Designing a nanobody against a Nocardia dihydrofolate reductase family protein

The target is a dihydrofolate reductase family protein from Nocardia: MRKLTYFVGMSLDGYIAGPNHDISAFDLSPEFLAWLAAEYPETLPAHVWPHFGIAPGTAPVHFDTLVMGRNTYEPGQLIGIDSPYPHMTTQYIVSTTLGSIDAPGVELVDGDPVALVQRLKKEEGKDIWLAGGGQLAAALLGEIDELIIKSYPVVLGAGTKALSGTYDPKQFTLTDRKNFANGTQVSWFTRARR

The starting nanobody, numbered sequentially rather than by an antibody scheme: EVQLVESGGGQVETGGSLRLSCQASGSTLKGYLVAWFRQRPGKEREFVATILWSSGSTTYGSSVKGRFTISRDNAKSTVYLQMNSLKPEDTAVYYCYAWQENIESWGQGTQVTVSS

Backbone model:
Amino acid sequence: MRKLTYFVGMSLDGYIAGPNHDISAFDLSPEFLAWLAAEYPETLPAHVWPHFGIAPGTAPVHFDTLVMGRNTYEPGQLIGIDSPYPHMTTQYIVSTTLGSIDAPGVELVDGDPVALVQRLKKEEGKDIWLAGGGQLAAALLGEIDELIIKSYPVVLGAGTKALSGTYDPKQFTLTDRKNFANGTQVSWFTRARR
Amino acid sequence: EVQLVESGGGQVETGGSLRLSCQASGSTLKGYLVAWFRQRPGKEREFVATILWSSGSTTYGSSVKGRFTISRDNAKSTVYLQMNSLKPEDTAVYYCYAWQENIESWGQGTQVTVSS
Repeated sequence: MRKLTYFVGMSLDGYIAGPNHDISAFDLSPEFLAWLAAEYPETLPAHVWPHFGIAPGTAPVHFDTLVMGRNTYEPGQLIGIDSPYPHMTTQYIVSTTLGSIDAPGVELVDGDPVALVQRLKKEEGKDIWLAGGGQLAAALLGEIDELIIKSYPVVLGAGTKALSGTYDPKQFTLTDRKNFANGTQVSWFTRARR
Repeated sequence: EVQLVESGGGQVETGGSLRLSCQASGSTLKGYLVAWFRQRPGKEREFVATILWSSGSTTYGSSVKGRFTISRDNAKSTVYLQMNSLKPEDTAVYYCYAWQENIESWGQGTQVTVSS
């Protein structure tokens, strides 16, 4: 069965950015970026692939399906990039406020994201990448099978939360971890009680 | 949210030079991969050059390598694109771009026109 994976970078205290989307405290090291491009090329928008030497047409390694909210999708759309991950089988945009989308491989979902994910999990394919944001991730928390957390060694104290929701604890089990020289860590967690 | 403003575009003859600037406001460019993209008339947006802010490491598109140079000024939170030996095919809107994983920002673009 396909997994829903929340693959996201954050501070030690759970923020994806400081106030006003300030990420200057996060150290984007060449070592970490090389690893990311080698192991998860599909999680990089296609327009940055040339920097990483990723050949056009490179197949996804882990995820062939993307689910994201309007705020994650819209910045590229506003400047004419309406299919940022064309290497995905489908890019699902969850929104009740965005009009129509006419872009290759992109589908607007103006409905229940839980129902969407439950349907996708029954289909054949690679795993499903939940790119964010924190409100969509919170709405899908009961469906998240795996967390891949890119931890930057910083406490922000304020900003945009990686998960924005009500108190409803869900247990996860650490299955792997990778450390980088600058103190960045990547940790893999699976749902403890399925 | 980092905001990006391009400047320095204009008209130039074949073989000429221009220097584009991209200035950040609202935040610094620390932590970002910063790039120039361009969109030629009737074409899709294409990669021109990148600089990784922290290391200064650069990458260039094959059509501009050897002619264009990307650089940064840390104190001014500014990225430059020095464009030399310009050709008519370099005519495009040039966009500044900043990226760090789930966070990206685009400028509104500056027009470069290279006349024959």

Every structure, gain and loss described here is a computational estimate, not a measurement.

Problem: Round 1 changes the binder's CDR3 loop: Y to R at position 97, Q to K at 100 and E to R at 104. Y97 lies against target H47 and V48, Q100 against I23, F26 and L28, and both Y97 and E104 hydrogen-bond to H47. How does the variant bind compared with the starting parent sequence?

Solution: It is predicted to bind far more weakly, with no reliable pose, so the parent stays. Three positive charges probably suit these largely nonpolar surfaces poorly.

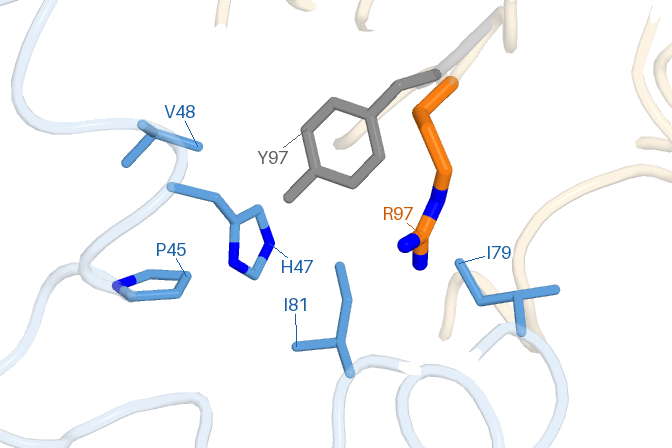
Y to R at 97, overlaid on the parent's pose near target H47 and V48, with the old side chain gray, the new one orange and target residues blue. In every panel, a dashed line is a polar contact in that particular model; the discussion ignores those that don't recur across predictions.

Problem: Round 2 tries S to D at position 57 in CDR2 and I to R at 103 in CDR3. S57 has no stable contact, while I103 rests on target I23. Could this weaken the interaction?

Solution: Unlikely; it is predicted to strengthen it, and this becomes the parent sequence. R103 packs against and hydrogen-bonds to target H21, while D57 only grazes P30 and H51. The arginine's polar reach is a plausible explanation, though neither substitution is tested alone.

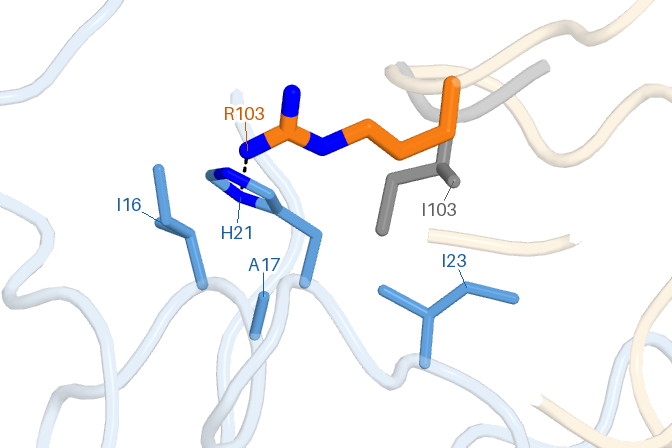
I to R at 103, with target H21 and I23.

Problem: Round 3 makes K to R at position 30 in CDR1 and L to I at 52 in CDR2. K30 brushes target S24, and L52 sits against target P30 and L33. Would this compromise the binder's hold?

Solution: Yes, the predicted hold loosens, and both are dropped. R30 gains a salt bridge to target D27, but I52 trades P30 for H51. Isoleucine branches closer to the backbone than leucine and may fit less well here.

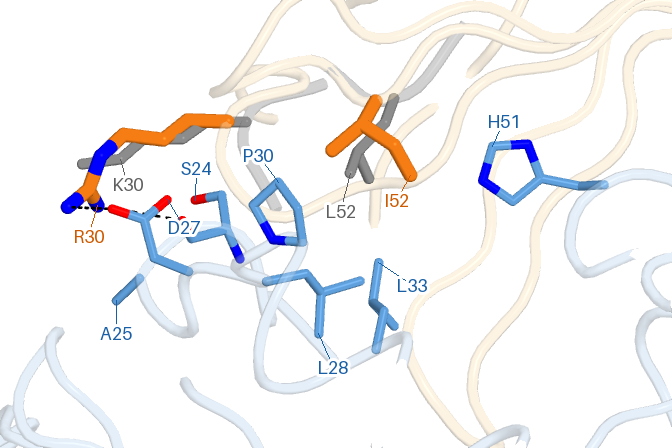
L to I at 52 and K to R at 30, with target D27, P30, L33 and H51.

Problem: Round 4 brings Y to W at position 32 in CDR1 and R to L at 103. Y32 contacts target I23, and R103 bonds to H21. Would this make the binder better?

Solution: Probably not; it looks worse in the model and is set aside. W32 and L103 both touch target I23, but H21 loses its contacts with position 103 and the binder's E1. Nonpolar packing may not make up for that loss.

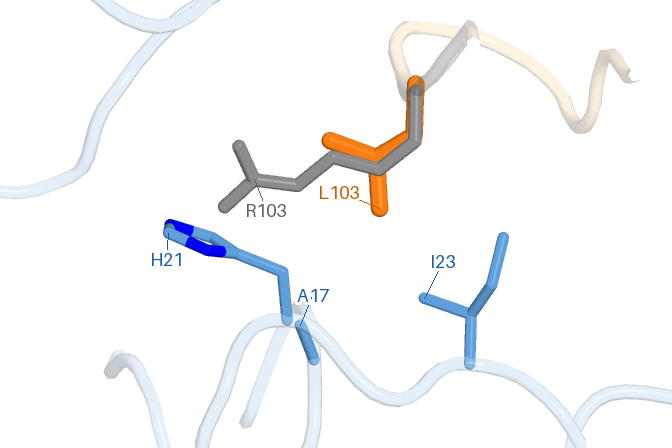
R to L at 103, with target H21 and I23.

Problem: Round 5 pairs Y to W at position 32 with L to Y at 33. In CDR1, Y32 meets target I23, and L33 meets V48 and H51. How does this variant compare with the parent sequence?

Solution: Predicted binding is far weaker, with no convincing placement, and the parent stands. Since W32 allowed a defined complex in round 4, suspicion falls on the tyrosine at 33, which may crowd the target helix.

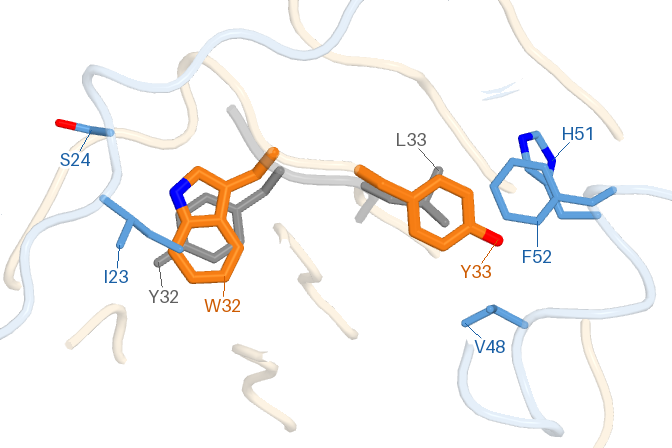
L to Y at 33 and Y to W at 32, with target I23, V48 and H51.

Problem: Round 6 changes S to F at position 54 and S to R at 55, both in CDR2. S54 hydrogen-bonds to the backbone of target L28, and S55 lies against P30. Could this weaken the interaction?

Solution: Yes, the prediction is much weaker and the pose uncertain, so neither is kept. Small serines probably let this loop approach the target more closely than bulky side chains can.

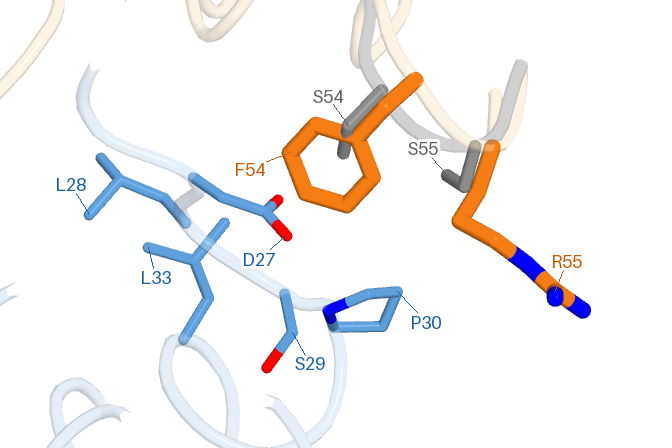
S to F at 54 and S to R at 55, with target L28 and P30.

Problem: Round 7 tests G to L at position 31 in CDR1 and S to G at 54. G31 skims target S24, F26 and L28, while S54 bonds to the L28 backbone. Would the hold be compromised?

Solution: Yes, severely in the prediction, which finds no dependable arrangement. The pair is discarded. Leucine may not fit where glycine does, and glycine at 54 has no hydroxyl to offer.

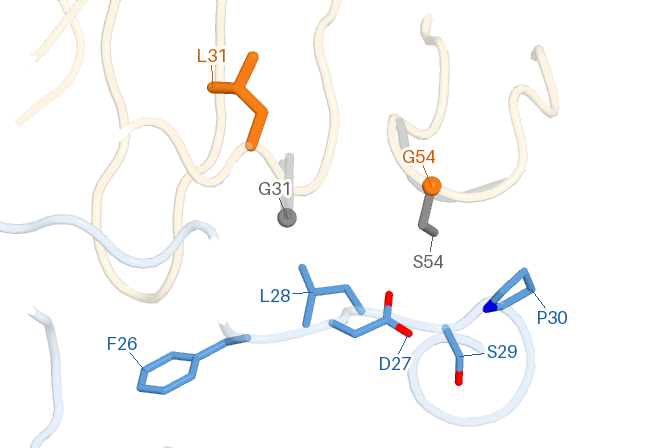
G to L at 31 and S to G at 54, overlaid on the parent's pose near target F26 and L28.

Problem: Round 8 combines L to I at position 52, D to K at 57 and R to F at 103. L52 contacts target P30 and L33, D57 grazes P30 and H51, and R103 engages H21. Would the binder be better?

Solution: Probably not; it is predicted to be worse, and the parent remains. F103 moves to target I16, A17 and I23, I52 touches only H51, and K57 finds no steady partner. The binder's S54 and S55 also lose their contacts, suggesting that CDR2 sits less snugly.

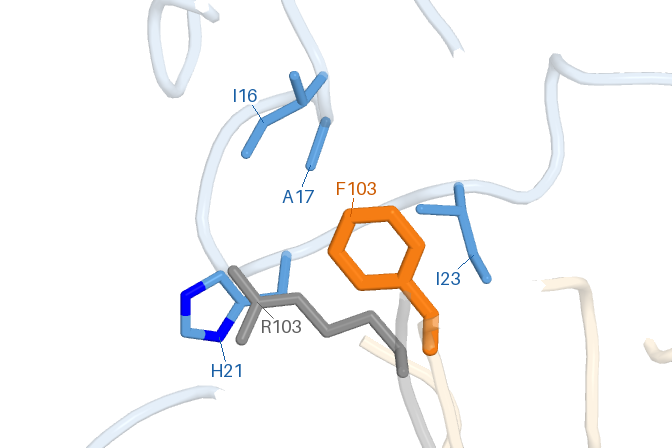
R to F at 103, with target I16, A17, H21 and I23.

Problem: Round 9 makes K to L at position 30, S to H at 54 and Y to R at 97. K30 barely reaches target S24, S54 bonds to the L28 backbone, and Y97 engages H47 and V48. How does the variant bind relative to the parent?

Solution: Far more weakly, by prediction, and it is dropped without a trustworthy pose. Positions 54 and 97 both figure in earlier setbacks, so losing the small hydroxyl group or the aromatic ring could be responsible.

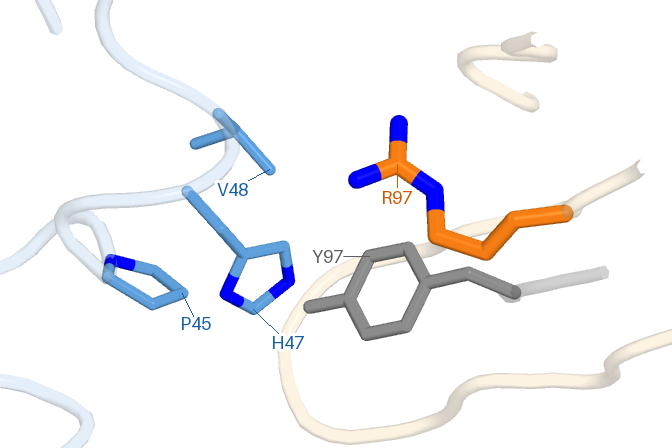
Y to R at 97, with target P45, H47 and V48.

Problem: Round 10 tries G to A at position 31, L to F at 33 and E to D at 104. G31 lightly touches target S24, F26 and L28, L33 contacts V48 and H51, and E104 bonds to H47. Could these weaken the interaction?

Solution: Yes, greatly, according to a prediction that leaves the docking unresolved. None carries forward. Even conservative changes alter shape: alanine and phenylalanine add bulk, while the shorter aspartate may not reach target H47.

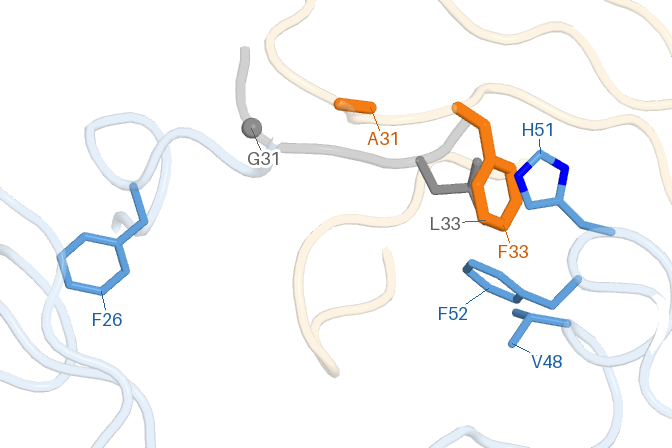
L to F at 33 and G to A at 31, with target F26, V48, H51 and F52.

Problem: Round 11 changes Y to L at position 32 and E to V at 104. Y32 leans on target I23, and E104 hydrogen-bonds to H47. Would this compromise the hold?

Solution: Yes, the expected hold is far poorer, with no clear binding mode, so the parent stays. Valine cannot make glutamate's hydrogen bond, and leucine may cover target I23 less well than a ring.

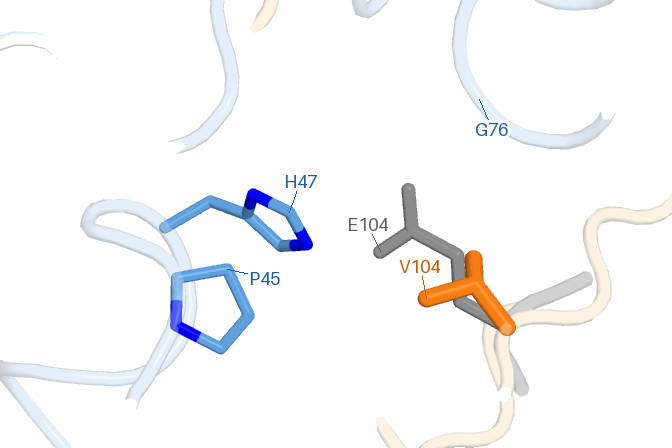
E to V at 104, with target P45 and H47.

Problem: Round 12 introduces T to N at position 50 in CDR2 and Q to V at 100. T50 packs against and hydrogen-bonds to target H51, and Q100 touches I23 and L28. Would this improve the binder?

Solution: Probably not; the model makes it much worse and cannot place it reliably. Both are dropped. Asparagine lacks threonine's methyl group and hydroxyl geometry, and valine may be too short for position 100.

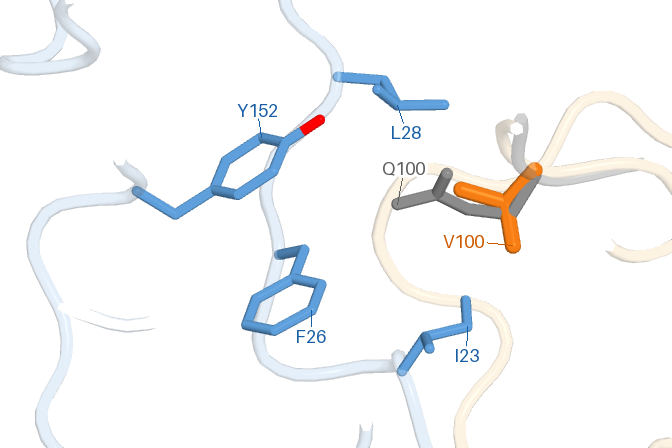
Q to V at 100, overlaid on the parent's pose near target I23, F26 and L28.

Problem: Round 13 alters CDR2 with L to F at position 52, S to N at 55 and D to F at 57. All three parent residues touch target P30, D57 only faintly; L52 also meets target L33, and D57 grazes H51. How does the variant bind by comparison?

Solution: Its predicted binding is far weaker and its orientation doubtful, so it is not kept. Every replacement is larger, which may overfill the space around target P30.

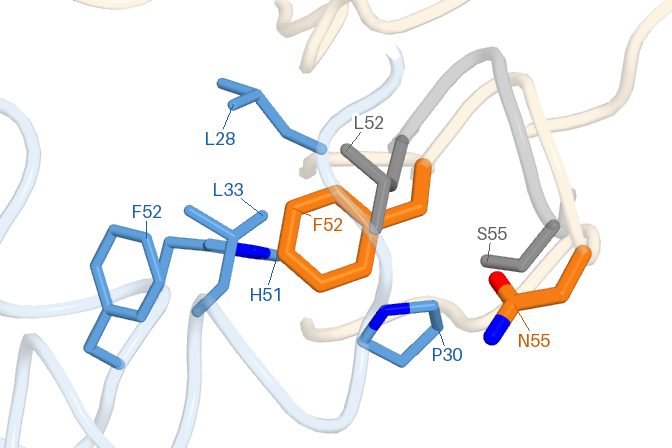
L to F at 52 and S to N at 55, with target P30, L33 and H51.

Problem: Round 14 makes L to F at position 33, T to V at 50 and E to Y at 101 in CDR3. L33 contacts target V48 and H51, T50 bonds to H51, and E101 forms a salt bridge with K150 and a hydrogen bond with Y152. Could this weaken the interaction?

Solution: Yes, a large loss is predicted, with no credible complex, and the parent is unchanged. Removing a hydroxyl, removing a charge partner and again placing a ring at 33 could each contribute.

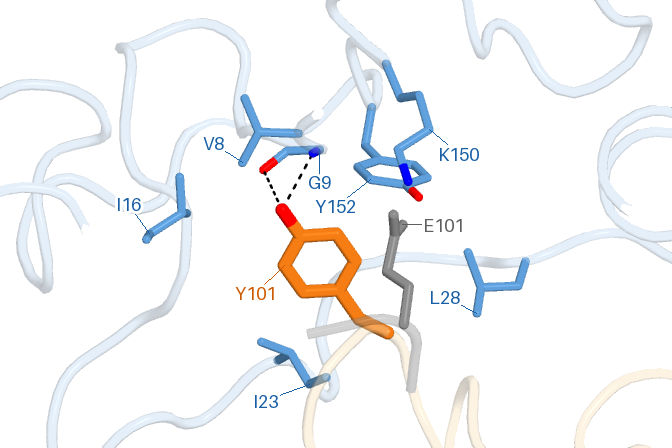
E to Y at 101, with target K150 and Y152.

Problem: Round 15 tries K to R at position 30, Q to H at 100 and N to T at 102 in CDR3. K30 brushes target S24, Q100 rests on I23 and L28, and N102 barely meets A131. Would this compromise the hold?

Solution: Unlikely; the predicted hold tightens greatly, and this becomes the parent sequence. R30 forms a salt bridge with target D27 and bonds to the S24 backbone. H100 packs against target I23, F26 and L28 and bonds to the F26 backbone, while T102 settles against T72 and W129. The binder's E104 gains contact with target P45, though its E1 leaves H21 and its Y97 loses the bond to H47.

Histidine may suit this spot because it combines a flat ring with hydrogen bonding, but the credit cannot be divided. The gain with R30 present also makes isoleucine at 52 the likelier problem in round 3.

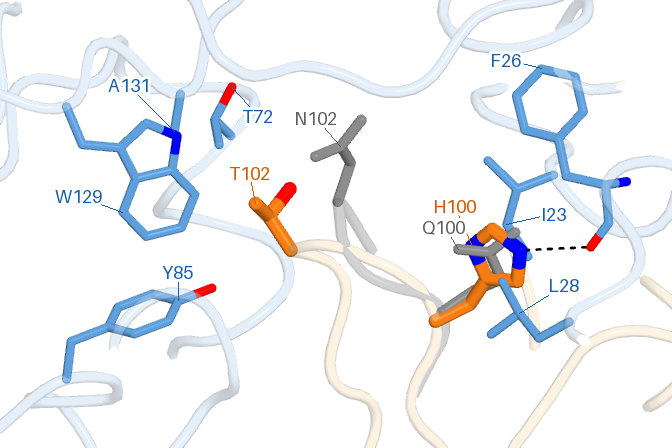
Q to H at 100 and N to T at 102, with target I23, F26, L28, T72 and W129.

Problem: Round 16 changes CDR3 with E to L at position 101, T to F at 102 and S to V at 105. E101 engages target K150 and Y152, T102 contacts T72 and W129, and S105 has no stable partner. Would this make the binder better?

Solution: Probably not; it looks far worse in the prediction and is dropped. L101 shifts to target L28 and F102 to I16, while V105 stays unengaged. The binder's Y97 regains its bond to H47, but its L33 and E104 lose target F52 and P45, respectively. The new nonpolar contacts seem poor compensation for the lost salt bridge and packing.

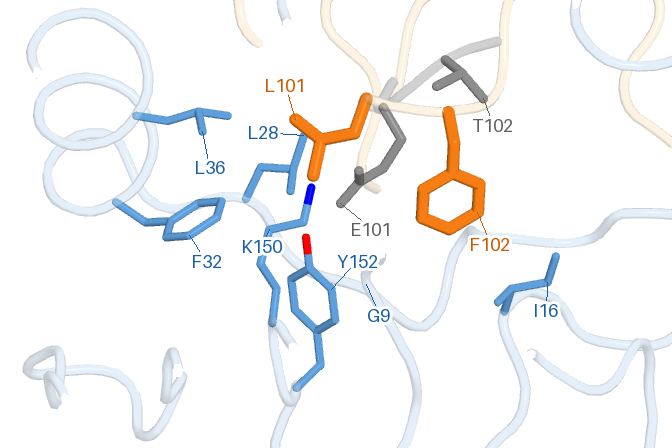
E to L at 101 and T to F at 102, with target I16, L28, K150 and Y152.

The best design comes from round 15 and is predicted to bind far better than the start. It carries K to R at 30, S to D at 57, Q to H at 100, N to T at 102 and I to R at 103: EVQLVESGGGQVETGGSLRLSCQASGSTLRGYLVAWFRQRPGKEREFVATILWSSGDTTYGSSVKGRFTISRDNAKSTVYLQMNSLKPEDTAVYYCYAWHETRESWGQGTQVTVSS

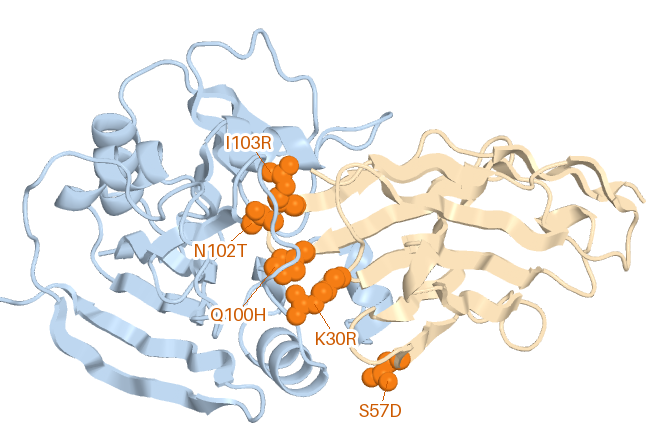
The final complex, with the target pale blue, the binder pale orange and the changed side chains as orange spheres.

The predictions favor a binder with close nonpolar packing at its center. Its W99, never varied here, contacts target L33, L44, P45, V48 and F52. Nearby, they favor binder Y97, L33 and T50 against the helix bearing target H47 and H51, with framework F37, F47 and W106 adding aromatic contacts. Along the target stretch from I23 to P30, they favor a ring at binder position 32, histidine at 100, leucine at 52 and small residues at 31, 54 and 55.

Around this core, they favor matched polar partners: binder R30 for target D27, E101 for K150 and Y152, E104 for H47, and R103 beside H21, with a compact T102 against T72 and W129. They disfavor rings at binder position 33, added bulk in CDR2, arginine at 97 and nonpolar replacements at 101, 103 and 104. Because every round changes several residues together, these preferences are inferences from combinations.